Residue replacements in an antibody Fv against a DUF1641 protein

The target was a DUF1641 domain-containing protein from Enterobacterales.

Target sequence: MAAHDIEKMWENLLKEDIGSRVQIIQEIHELILAGEIEVAKGMLRTLIKVTCGYPAISDEVGRNSKSIMRMLSPDVDPGVKAFMAVVRAAERQSEKAAAQAKIH

Starting Fv: VH: QVQLVQSGAEVKKPGSSVKVSCKASGYTFVLFFIEWVRQAPGQGLEWMGIINPKTGKTDYNQRFKGRVTITADESTSTAYMELSSLRSEDTAVYYCARYSPVDGALGDLWGQGTLVTVSS VL: DIVMTQTPLSLSVTPGQPASISCRSSQSLVDSYGRTYLHWYLQKPGQSPQLLIYEASKRASGVPDRFSGSGSGTDFTLKISRVEAEDVGVYYCMQDFSSTYTFGQGTKLEIK

Here is the predicted structure of the unmutated complex.
């Protein structure tokens, strides 16, 4: 399996399976607690890219999209409050999608 | 803590098989692929294969096709690599590594290695 | 299989001096979207390999900025701006562009 095929399978899983989004959010929390911040950022970037997009996060946390992208860039050390606000915004977007799926 | 812990060193005779285990802890096992890489004494790294623990799907280096079997057990968060019909040139340190093409996670976590010695 | 050729195979460097390692692939490692599937690993004496540079130029977590990667297509370079004693080990390039992943033969870096 070439790397780009694996990446596509991963992205499609996040696009199509609401349960996997919730599972990824839980994993991001665990990685942060374990000090694996750069891995957590990578997962978070992918989740935002294939689900709600940066504009939705921007609207919720009150920061422009470029600031959020920079915060999540490799080797950038963001403030804990700002970083966790983005994590929680991604979590709320996943919860919103799960609630909408149950209604429909 | 996030880690991969491998089984201990083994001494095997030619023609036998070896099965090396790789136990993951501190992260969600089925969300990442596990790859296997070996290194003969004084030599470079050789990729053996990869598994998706969620589906069990594998892909192997054709050099090993027919002799290597990679499996995963979700209930124990453990991957396995079995190499059959062992020869002296299979003497090597065998590594497992976490593989994810998600940005920043490519081979970022490795097991400690397992020495397998094949001698008559 | 994609053949990865490293030069030099051995390098002896005075502490504080720069080092440069080349990796050449038998075919392009760049996809149609411009992503490069070339990675660098360091194996320190007695240790497992560790990721150093991914996608040709991106530093892995915790890797000092004296390490940099560059190149595209088939020719890639790892540079260390100022070699330190802790940089001793064997450096490998690796590609995951194809379904069979391959490593370069390694470059041993020593301090003289």
């Amino acid at each position: 399996m070439a790397a780009h095929d694996i990446e596509k399978m991963w992205e499609n899983l996040l696009k199509e399976d609401i349960g996997s989004r919730v599972q990824i959010i839980q994993e991001i929390h665990e990685l942060i607690l374990a000090g694996e911040i750069e891995v957590a950022k990578g997962m978070l970037r992918t989740l935002i890219k294939v689900t709600c997009g940066y504009p939705a996060i921007s609207d919720e946390v009150g920061r422009n999209s470029k600031s959020i992208m920079r915060m999540l860039s490799p080797d950038v050390d963001p403030g804990v409050k700002a970083f966790m606000a983005v994590v929680r915004a991604a979590e709320r977007q996943s919860e919103k999608a799960a609630a909408q799926a149950k209604i429909h | 803590q996030v880690q991969l812990v491998q089984s201990g060193a083994e001494v095997k005779k030619p023609g036998s098989s070896v099965k090396v285990s790789c136990k993951a802890s501190g992260y969600t096992f089925v969300l990442f692929f596990i790859e296997w890489v070996r290194q003969a004494p004084g030599q470079g790294l050789e990729w053996m294969g990869i598994i998706n623990p969620k589906t069990g799907k594998t892909d192997y280096n054709q050099r090993f096709k027919g002799r290597v079997t990679i499996t995963a057990d979700e209930s124990t968060s453990t991957a396995y690599m079995e190499l059959s019909s062992l020869r002296s040139e299979d003497t090597a340190v065998y590594y497992c590594a976490r593989y994810s093409p998600v940005d920043g996670a490519l081979g970022d976590l490795w097991g400690q290695g397992t020495l397998v010695t094949v001698s008559s | 299989d994609i053949v990865m050729t490293q030069t030099p195979l051995s390098l002896s460097v005075t502490p504080g001096q720069p080092a440069s390692i080349s990796c050449r692939s038998s075919q392009s490692l760049v996809d149609s979207y411009g992503r490069t599937y070339l990675h660098w690993y360091l194996q320190k004496p007695g240790q497992s390999p560790q990721l150093l540079i991914y996608e040709a130029s991106k530093r892995a977590s915790g890797v000092p900025d004296r390490f940099s990667g560059s190149g595209s297509g088939t020719d890639f370079t790892l540079k260390i701006s100022r070699v330190e004693a802790e940089d001793v080990g064997v450096y490998y390039c690796m590609q995951d562009f194809s379904s069979t992943y391959t490593f370069g033969q390694g470059t041993k870096l020593e301090i003289k």

All structures and effects on binding described here were computed, and none was tested by experiment.

The first step combined two replacements, H:Phe32 to Tyr in CDR-H1 and H:Tyr99 to Arg in CDR-H3 (H: and L: mark the sequentially numbered heavy and light chains; target residues have no prefix). The starting Fv could not be placed reliably on the target, so the old contacts were unknown. The pair was predicted to improve binding greatly, and the variant became the parent sequence. H:Tyr32 lay against Glu27 and Met43 and hydrogen-bonded to Glu27, while H:Arg99 rested on Ile6. The added hydroxyl may have anchored the ring to the acidic side chain, although this step could not divide the credit between the replacements.

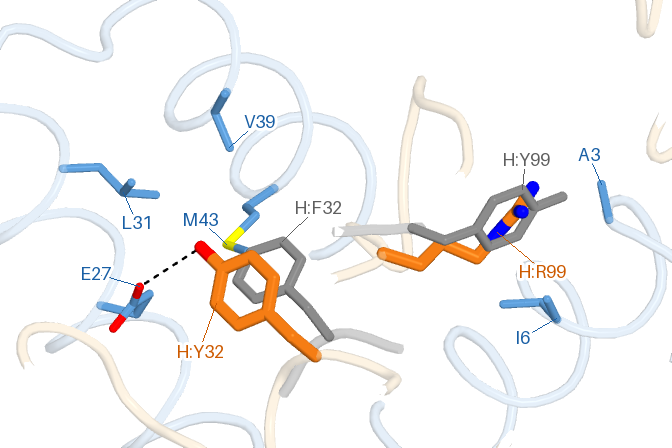
H:Phe32 to Tyr and H:Tyr99 to Arg, with old side chains gray, new ones orange, and target residues, including Ile6, Glu27 and Met43, blue. Throughout, dashed lines are the polar contacts of just the one model drawn; some don't hold up in repeat predictions, and the text doesn't count them.

Next came L:Tyr37 to Asn in CDR-L1, where the tyrosine had rested against Ala3. The variant was equivalent by the score, and the parent sequence was kept. Asparagine only grazed Ala3, but L:Tyr33 gained contact with His4, which may have offset the loss.

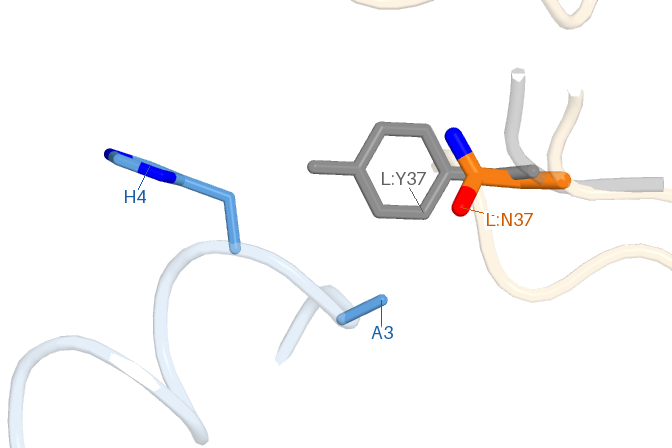
L:Tyr37 to Asn, shown with target Ala3 and His4.

In CDR-L3, L:Ser99 to Tyr replaced a residue that touched Met1 and shared a main-chain hydrogen bond with it. This was expected to reduce affinity and was not retained. Tyrosine still touched Met1, but without the bond. Contacts formed elsewhere with Ala2, Ile24 and Glu27, yet H:Leu31 left Trp10, H:Ile50 left Met1, and H:Asp59 lost its hydrogen bond to Met1. The bulky ring probably disturbed the seating of the target's N-terminus.

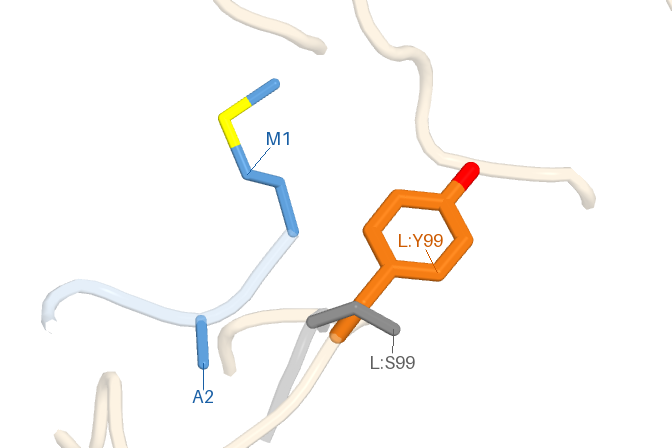
L:Ser99 to Tyr, shown with target Met1 and Ala2.

L:Asp96 to Tyr altered the same loop where it lay against Ala3, joined to it by a hydrogen bond between the backbones. The replacement was predicted to destabilize the complex and was set aside. Tyrosine kept the contact but lost the bond, while H:Ile50 parted from Met1 and H:Leu31 reached Ile24. A side chain can influence a backbone bond by shaping its loop, which may have happened here.

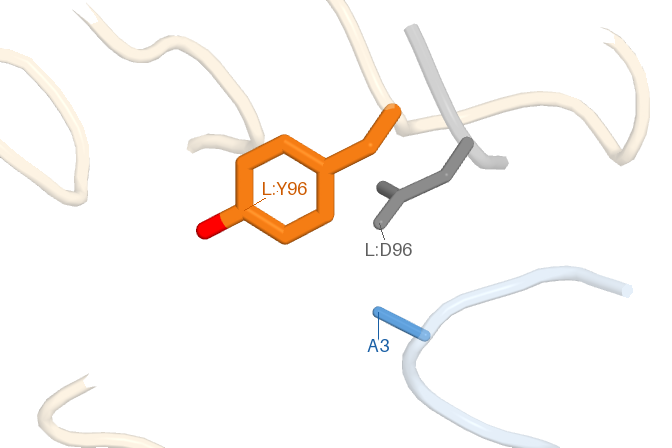
L:Asp96 to Tyr, shown with target Ala3.

The following step, L:Ser99 to Arg, returned to the serine bonded to Met1. Predicted binding was essentially unchanged, so the parent sequence stood. Arginine merely brushed Met1 and Ala2, and H:Leu31 again left Trp10. Because the main-chain bond disappeared here at no evident cost, the penalty for tyrosine more likely arose from the disturbed heavy-chain contacts with Met1.

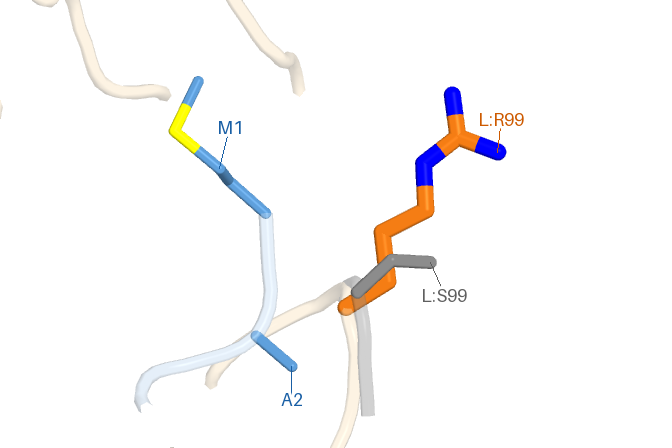
L:Ser99 to Arg, shown with target Met1 and Ala2.

H:Tyr32 to Thr exchanged the ring that contacted Met43 and bonded to Glu27 for a short, branched side chain. The variant was far inferior by the score and was discarded. No dependable binding arrangement emerged. Threonine also has a hydroxyl, but presumably could neither carry it as far as Glu27 nor cover Met43.

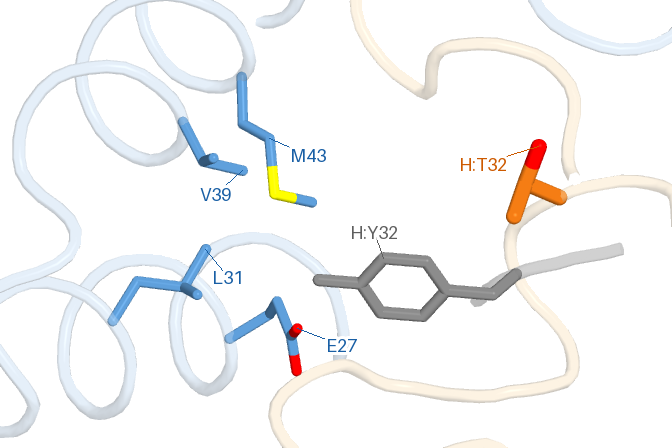
H:Tyr32 to Thr, shown with target Glu27, Leu31, Val39 and Met43.

H:Leu31 to Phe was then paired with H:Tyr32 to Ser. The leucine had lain against Trp10, Gln23 and Glu27, and the tyrosine against Glu27 and Met43. Together the replacements were predicted to impair binding severely, and neither was kept. The position of the Fv again became uncertain. Loss of the tyrosine was a plausible cause, though the phenylalanine's own effect could not be separated.

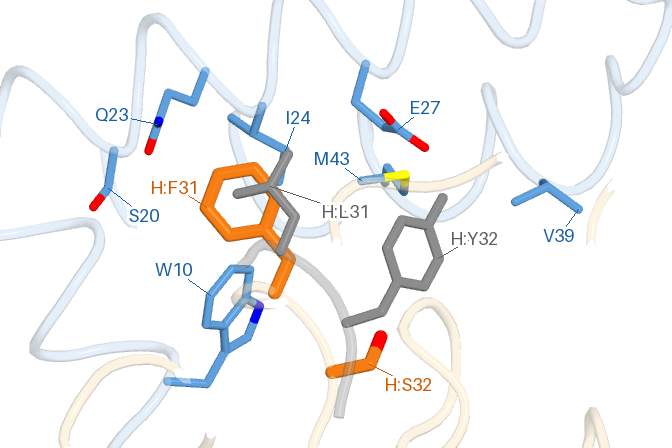
H:Leu31 to Phe and H:Tyr32 to Ser, with target residues including Trp10, Gln23, Glu27 and Met43.

Another step joined H:Val30 to Thr with L:Asp96 to Leu. The valine had only skimmed Trp10 and Gln23, whereas the aspartate held Ala3 through its backbone. The combination was expected to reduce affinity and was dropped. Threonine grazed Gln23, and leucine grazed Ala3 without the bond. Despite gains elsewhere at Trp10, Gln23 and Val39, both H:Ile50 and H:Arg99 lost Ile6, and H:Lys54 lost its hydrogen bond to Gln23. A looser hold on Ala3 and Ile6 may have been responsible, but neither replacement could be blamed alone.

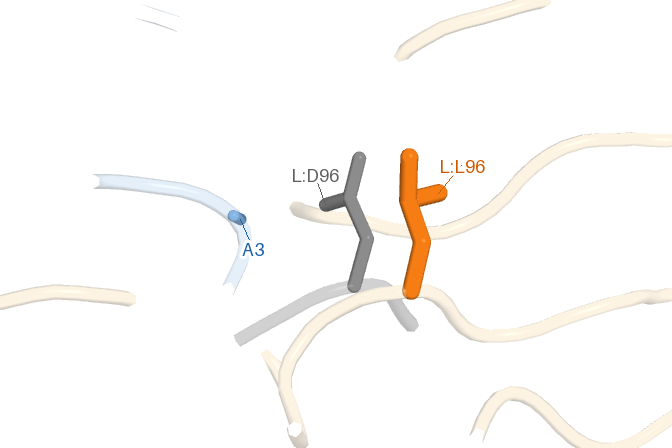
L:Asp96 to Leu, shown with target Ala3.

In CDR-H3, H:Asp103 to Leu replaced a residue that formed a salt bridge with Arg45 and, through its backbone, a hydrogen bond to Glu7. The change was predicted to stabilize the complex and entered the parent sequence. Leucine gave up both polar interactions and settled against Val39, while H:Val102 lost contact with Thr46. Exposed salt bridges often contribute little because water competes for the charges, so covering the nonpolar valine may have been worth more.

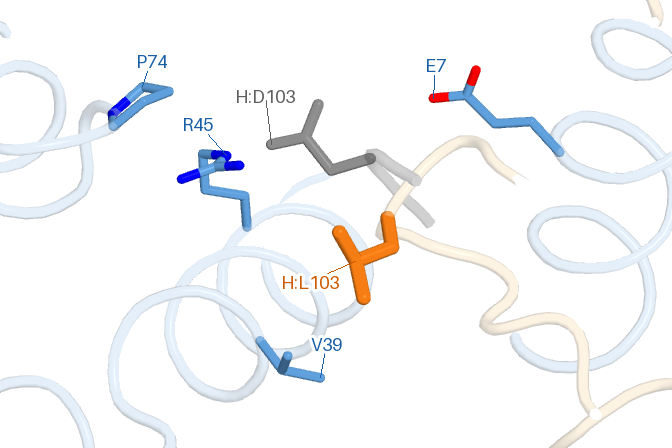
H:Asp103 to Leu, shown with target Glu7, Val39, Arg45 and Pro74.

H:Thr58 to Leu and H:Asp59 to Leu were made together in CDR-H2. The threonine had scarcely reached Met1, while the aspartate lay against it and hydrogen-bonded to its backbone. By the score, this variant was inferior to the new parent sequence, which was retained. H:Leu58 made no consistent target contact, H:Leu59 touched Met1 without the bond, and L:Ser99 lost Met1. Leucine's side chain cannot accept a hydrogen bond, a possible explanation, though position 59 was not changed alone.

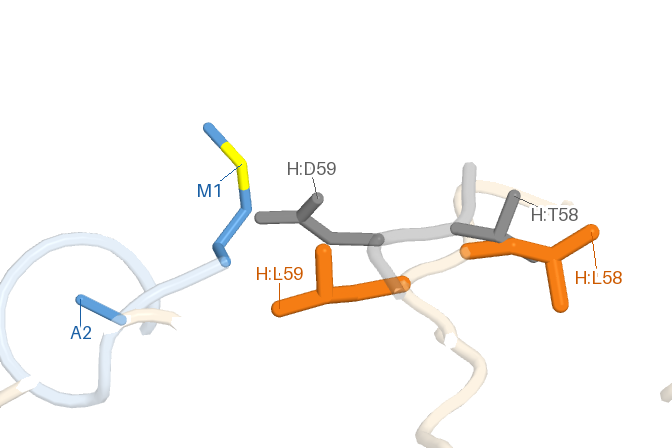
H:Thr58 to Leu and H:Asp59 to Leu, shown with target Met1 and Ala2.

L:Asp96 to Met placed a flexible side chain at the position bonded to Ala3. It was predicted to impair binding, so aspartate stayed. Methionine made only glancing contact with Ala2 and Ala3, although L:Tyr101 gained packing against Met1. Aromatic, branched and flexible substitutes had all lacked the backbone bond, suggesting that aspartate supported the loop shape needed to form it.

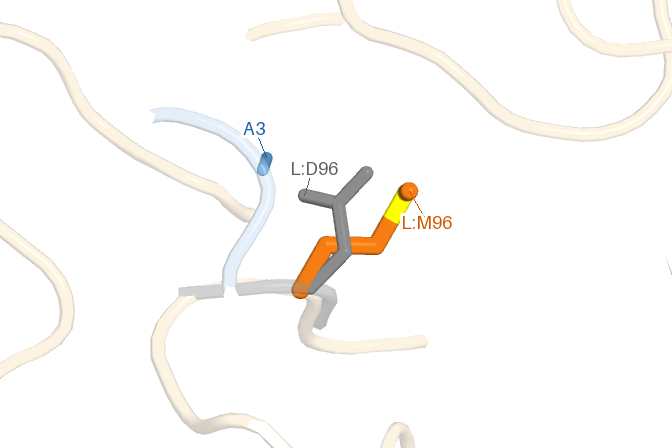
L:Asp96 to Met, shown with target Ala3.

L:Ser99 to Arg was tried again, now in the parent sequence carrying H:Leu103, where the serine touched Met1 without a hydrogen bond. Expected affinity stayed about level, and serine was kept. Arginine once more brushed Met1 and Ala2, apparently tolerated without adding anything useful.

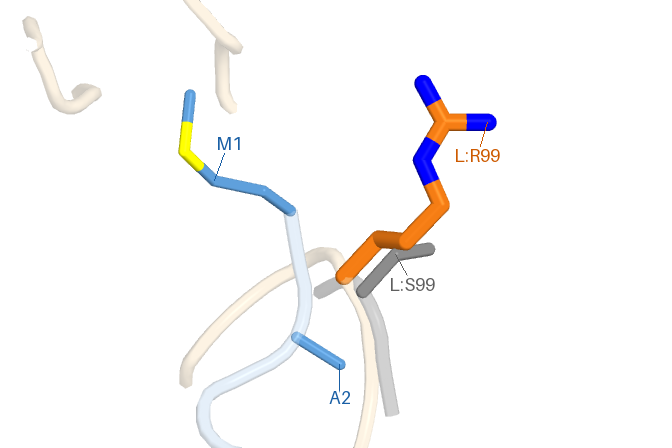
L:Ser99 to Arg, drawn with target Met1 and Ala2.

H:Tyr27 to Gln in CDR-H1 was combined with L:Tyr101 to Arg in CDR-L3. The former tyrosine had lightly touched Glu27, and the latter had hydrogen-bonded to the Met1 backbone. The result was comparable by the score and was not carried forward. Glutamine kept the faint contact and arginine supplied the bond, which suggested that different hydrogen-bond donors could serve at L:101.

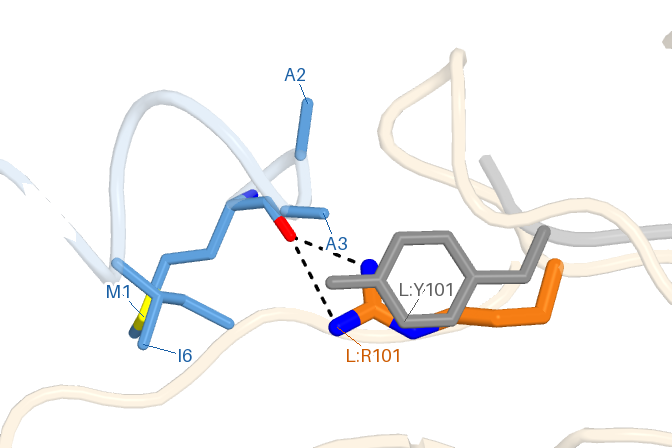
L:Tyr101 to Arg, shown with target Met1, Ala2, Ala3 and Ile6.

H:Tyr32 to Ala put a methyl group in place of the side chain spanning Glu27 and Met43. This was predicted to destabilize the complex greatly, and tyrosine was retained. As with the threonine and serine variants, the Fv could not be positioned with confidence, strengthening the inference that this site needed tyrosine's size and reach.

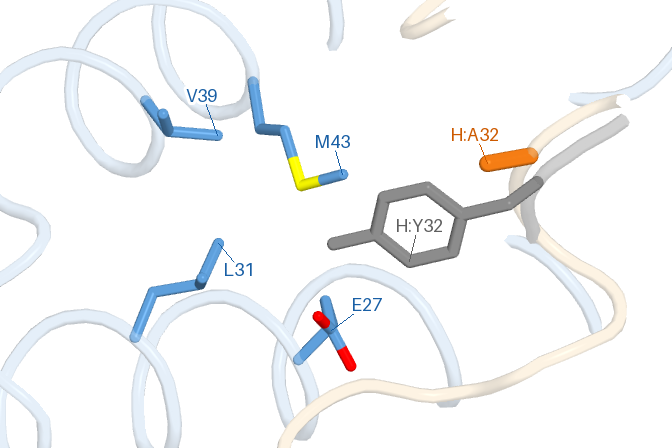
H:Tyr32 to Ala, shown with target Glu27, Leu31, Val39 and Met43.

At the neighboring position, H:Phe33 to Trp enlarged a ring that sat against Met1, Ile6 and Met9. Little change in binding was predicted, and the parent sequence remained. Tryptophan met the same residues, so phenylalanine probably already covered the available nonpolar patch.

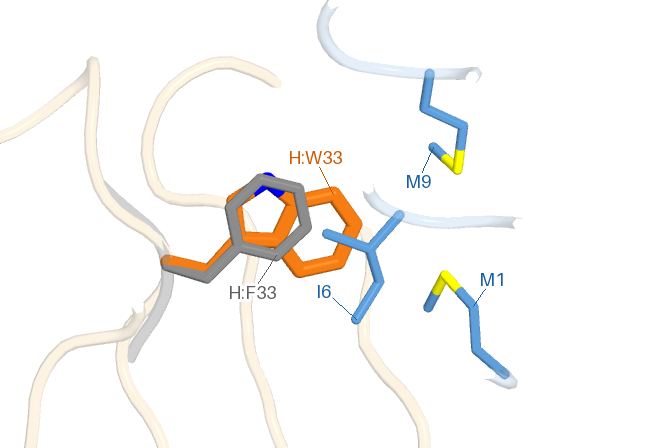
H:Phe33 to Trp, shown with target Met1, Ile6 and Met9.

L:Ser98 to Trp changed a CDR-L3 residue in marginal contact with Ala2. Inferior by the score, the variant was set aside. Tryptophan found no lasting partner on the target, and L:Ser99 lost contact with Met1. The large ring may have shifted the loop while offering no packing in return.

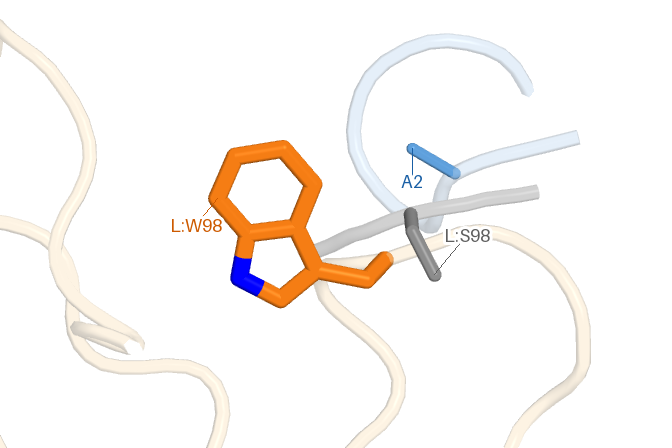
L:Ser98 to Trp, shown with target Ala2.

H:Asn52 to Gln lengthened a CDR-H2 side chain that had only just reached Met9. The replacement was expected to enhance affinity and was adopted. Glutamine lay against Met9, and H:Thr28 gained contact with Glu27. The extra methylene group likely closed a small gap while preserving the polar amide.

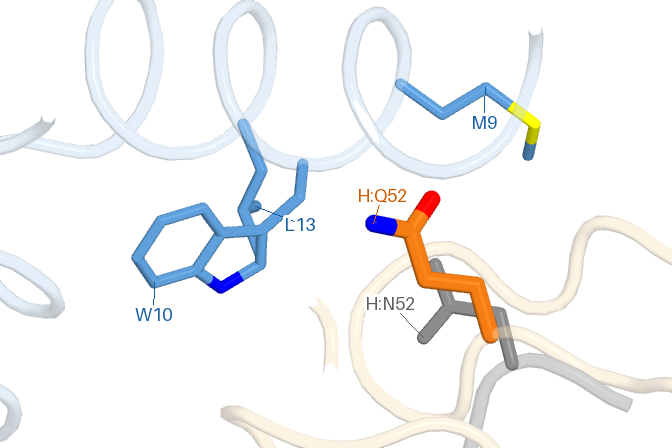
H:Asn52 to Gln, shown with target Met9, Trp10 and Leu13.

The best design overall thus carried H:Phe32 to Tyr, H:Asn52 to Gln, H:Tyr99 to Arg and H:Asp103 to Leu, with the light chain unchanged. It was far superior to the start by the score, and its interface was modeled with confidence.

Final Fv: VH: QVQLVQSGAEVKKPGSSVKVSCKASGYTFVLYFIEWVRQAPGQGLEWMGIIQPKTGKTDYNQRFKGRVTITADESTSTAYMELSSLRSEDTAVYYCARRSPVLGALGDLWGQGTLVTVSS VL: DIVMTQTPLSLSVTPGQPASISCRSSQSLVDSYGRTYLHWYLQKPGQSPQLLIYEASKRASGVPDRFSGSGSGTDFTLKISRVEAEDVGVYYCMQDFSSTYTFGQGTKLEIK

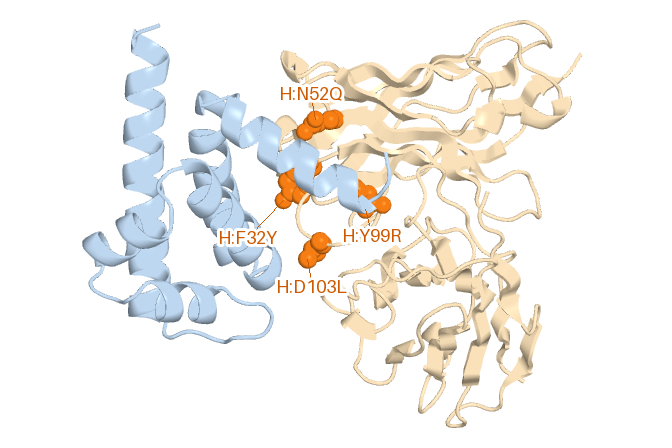
The whole final complex, with the target pale blue, the binder pale orange, and side chains that differ from the start as orange spheres.

Against this target, the predictions favored nonpolar coverage of the helices, supported by well-placed hydrogen bonds. The clearest preference was for tyrosine at H:32, reaching both Glu27 and Met43, with H:Thr28 and H:Leu31 also engaging Glu27. Leucine was preferred to aspartate at H:103, where it extended the hydrophobic contacts of H:Pro101 and H:Val102 around Val39 and Met43. Near Ile6 and Met9, either phenylalanine or tryptophan served at H:33, and glutamine was preferred to asparagine at H:52. H:Ile50 and H:Arg99 also covered Ile6, while H:Lys54 and L:Arg35 formed salt bridges with Asp17 and Glu7, respectively, though none of these was varied alone.

At the target's N-terminus, the models favored keeping L:Asp96 with its backbone bond to Ala3 and, less certainly, H:Asp59 and a hydrogen-bond donor at L:101 to hold Met1. They argued against small residues at H:32, larger hydrophobic residues at L:96, paired leucines at H:58 and H:59, and bulky aromatic rings at L:98 or L:99.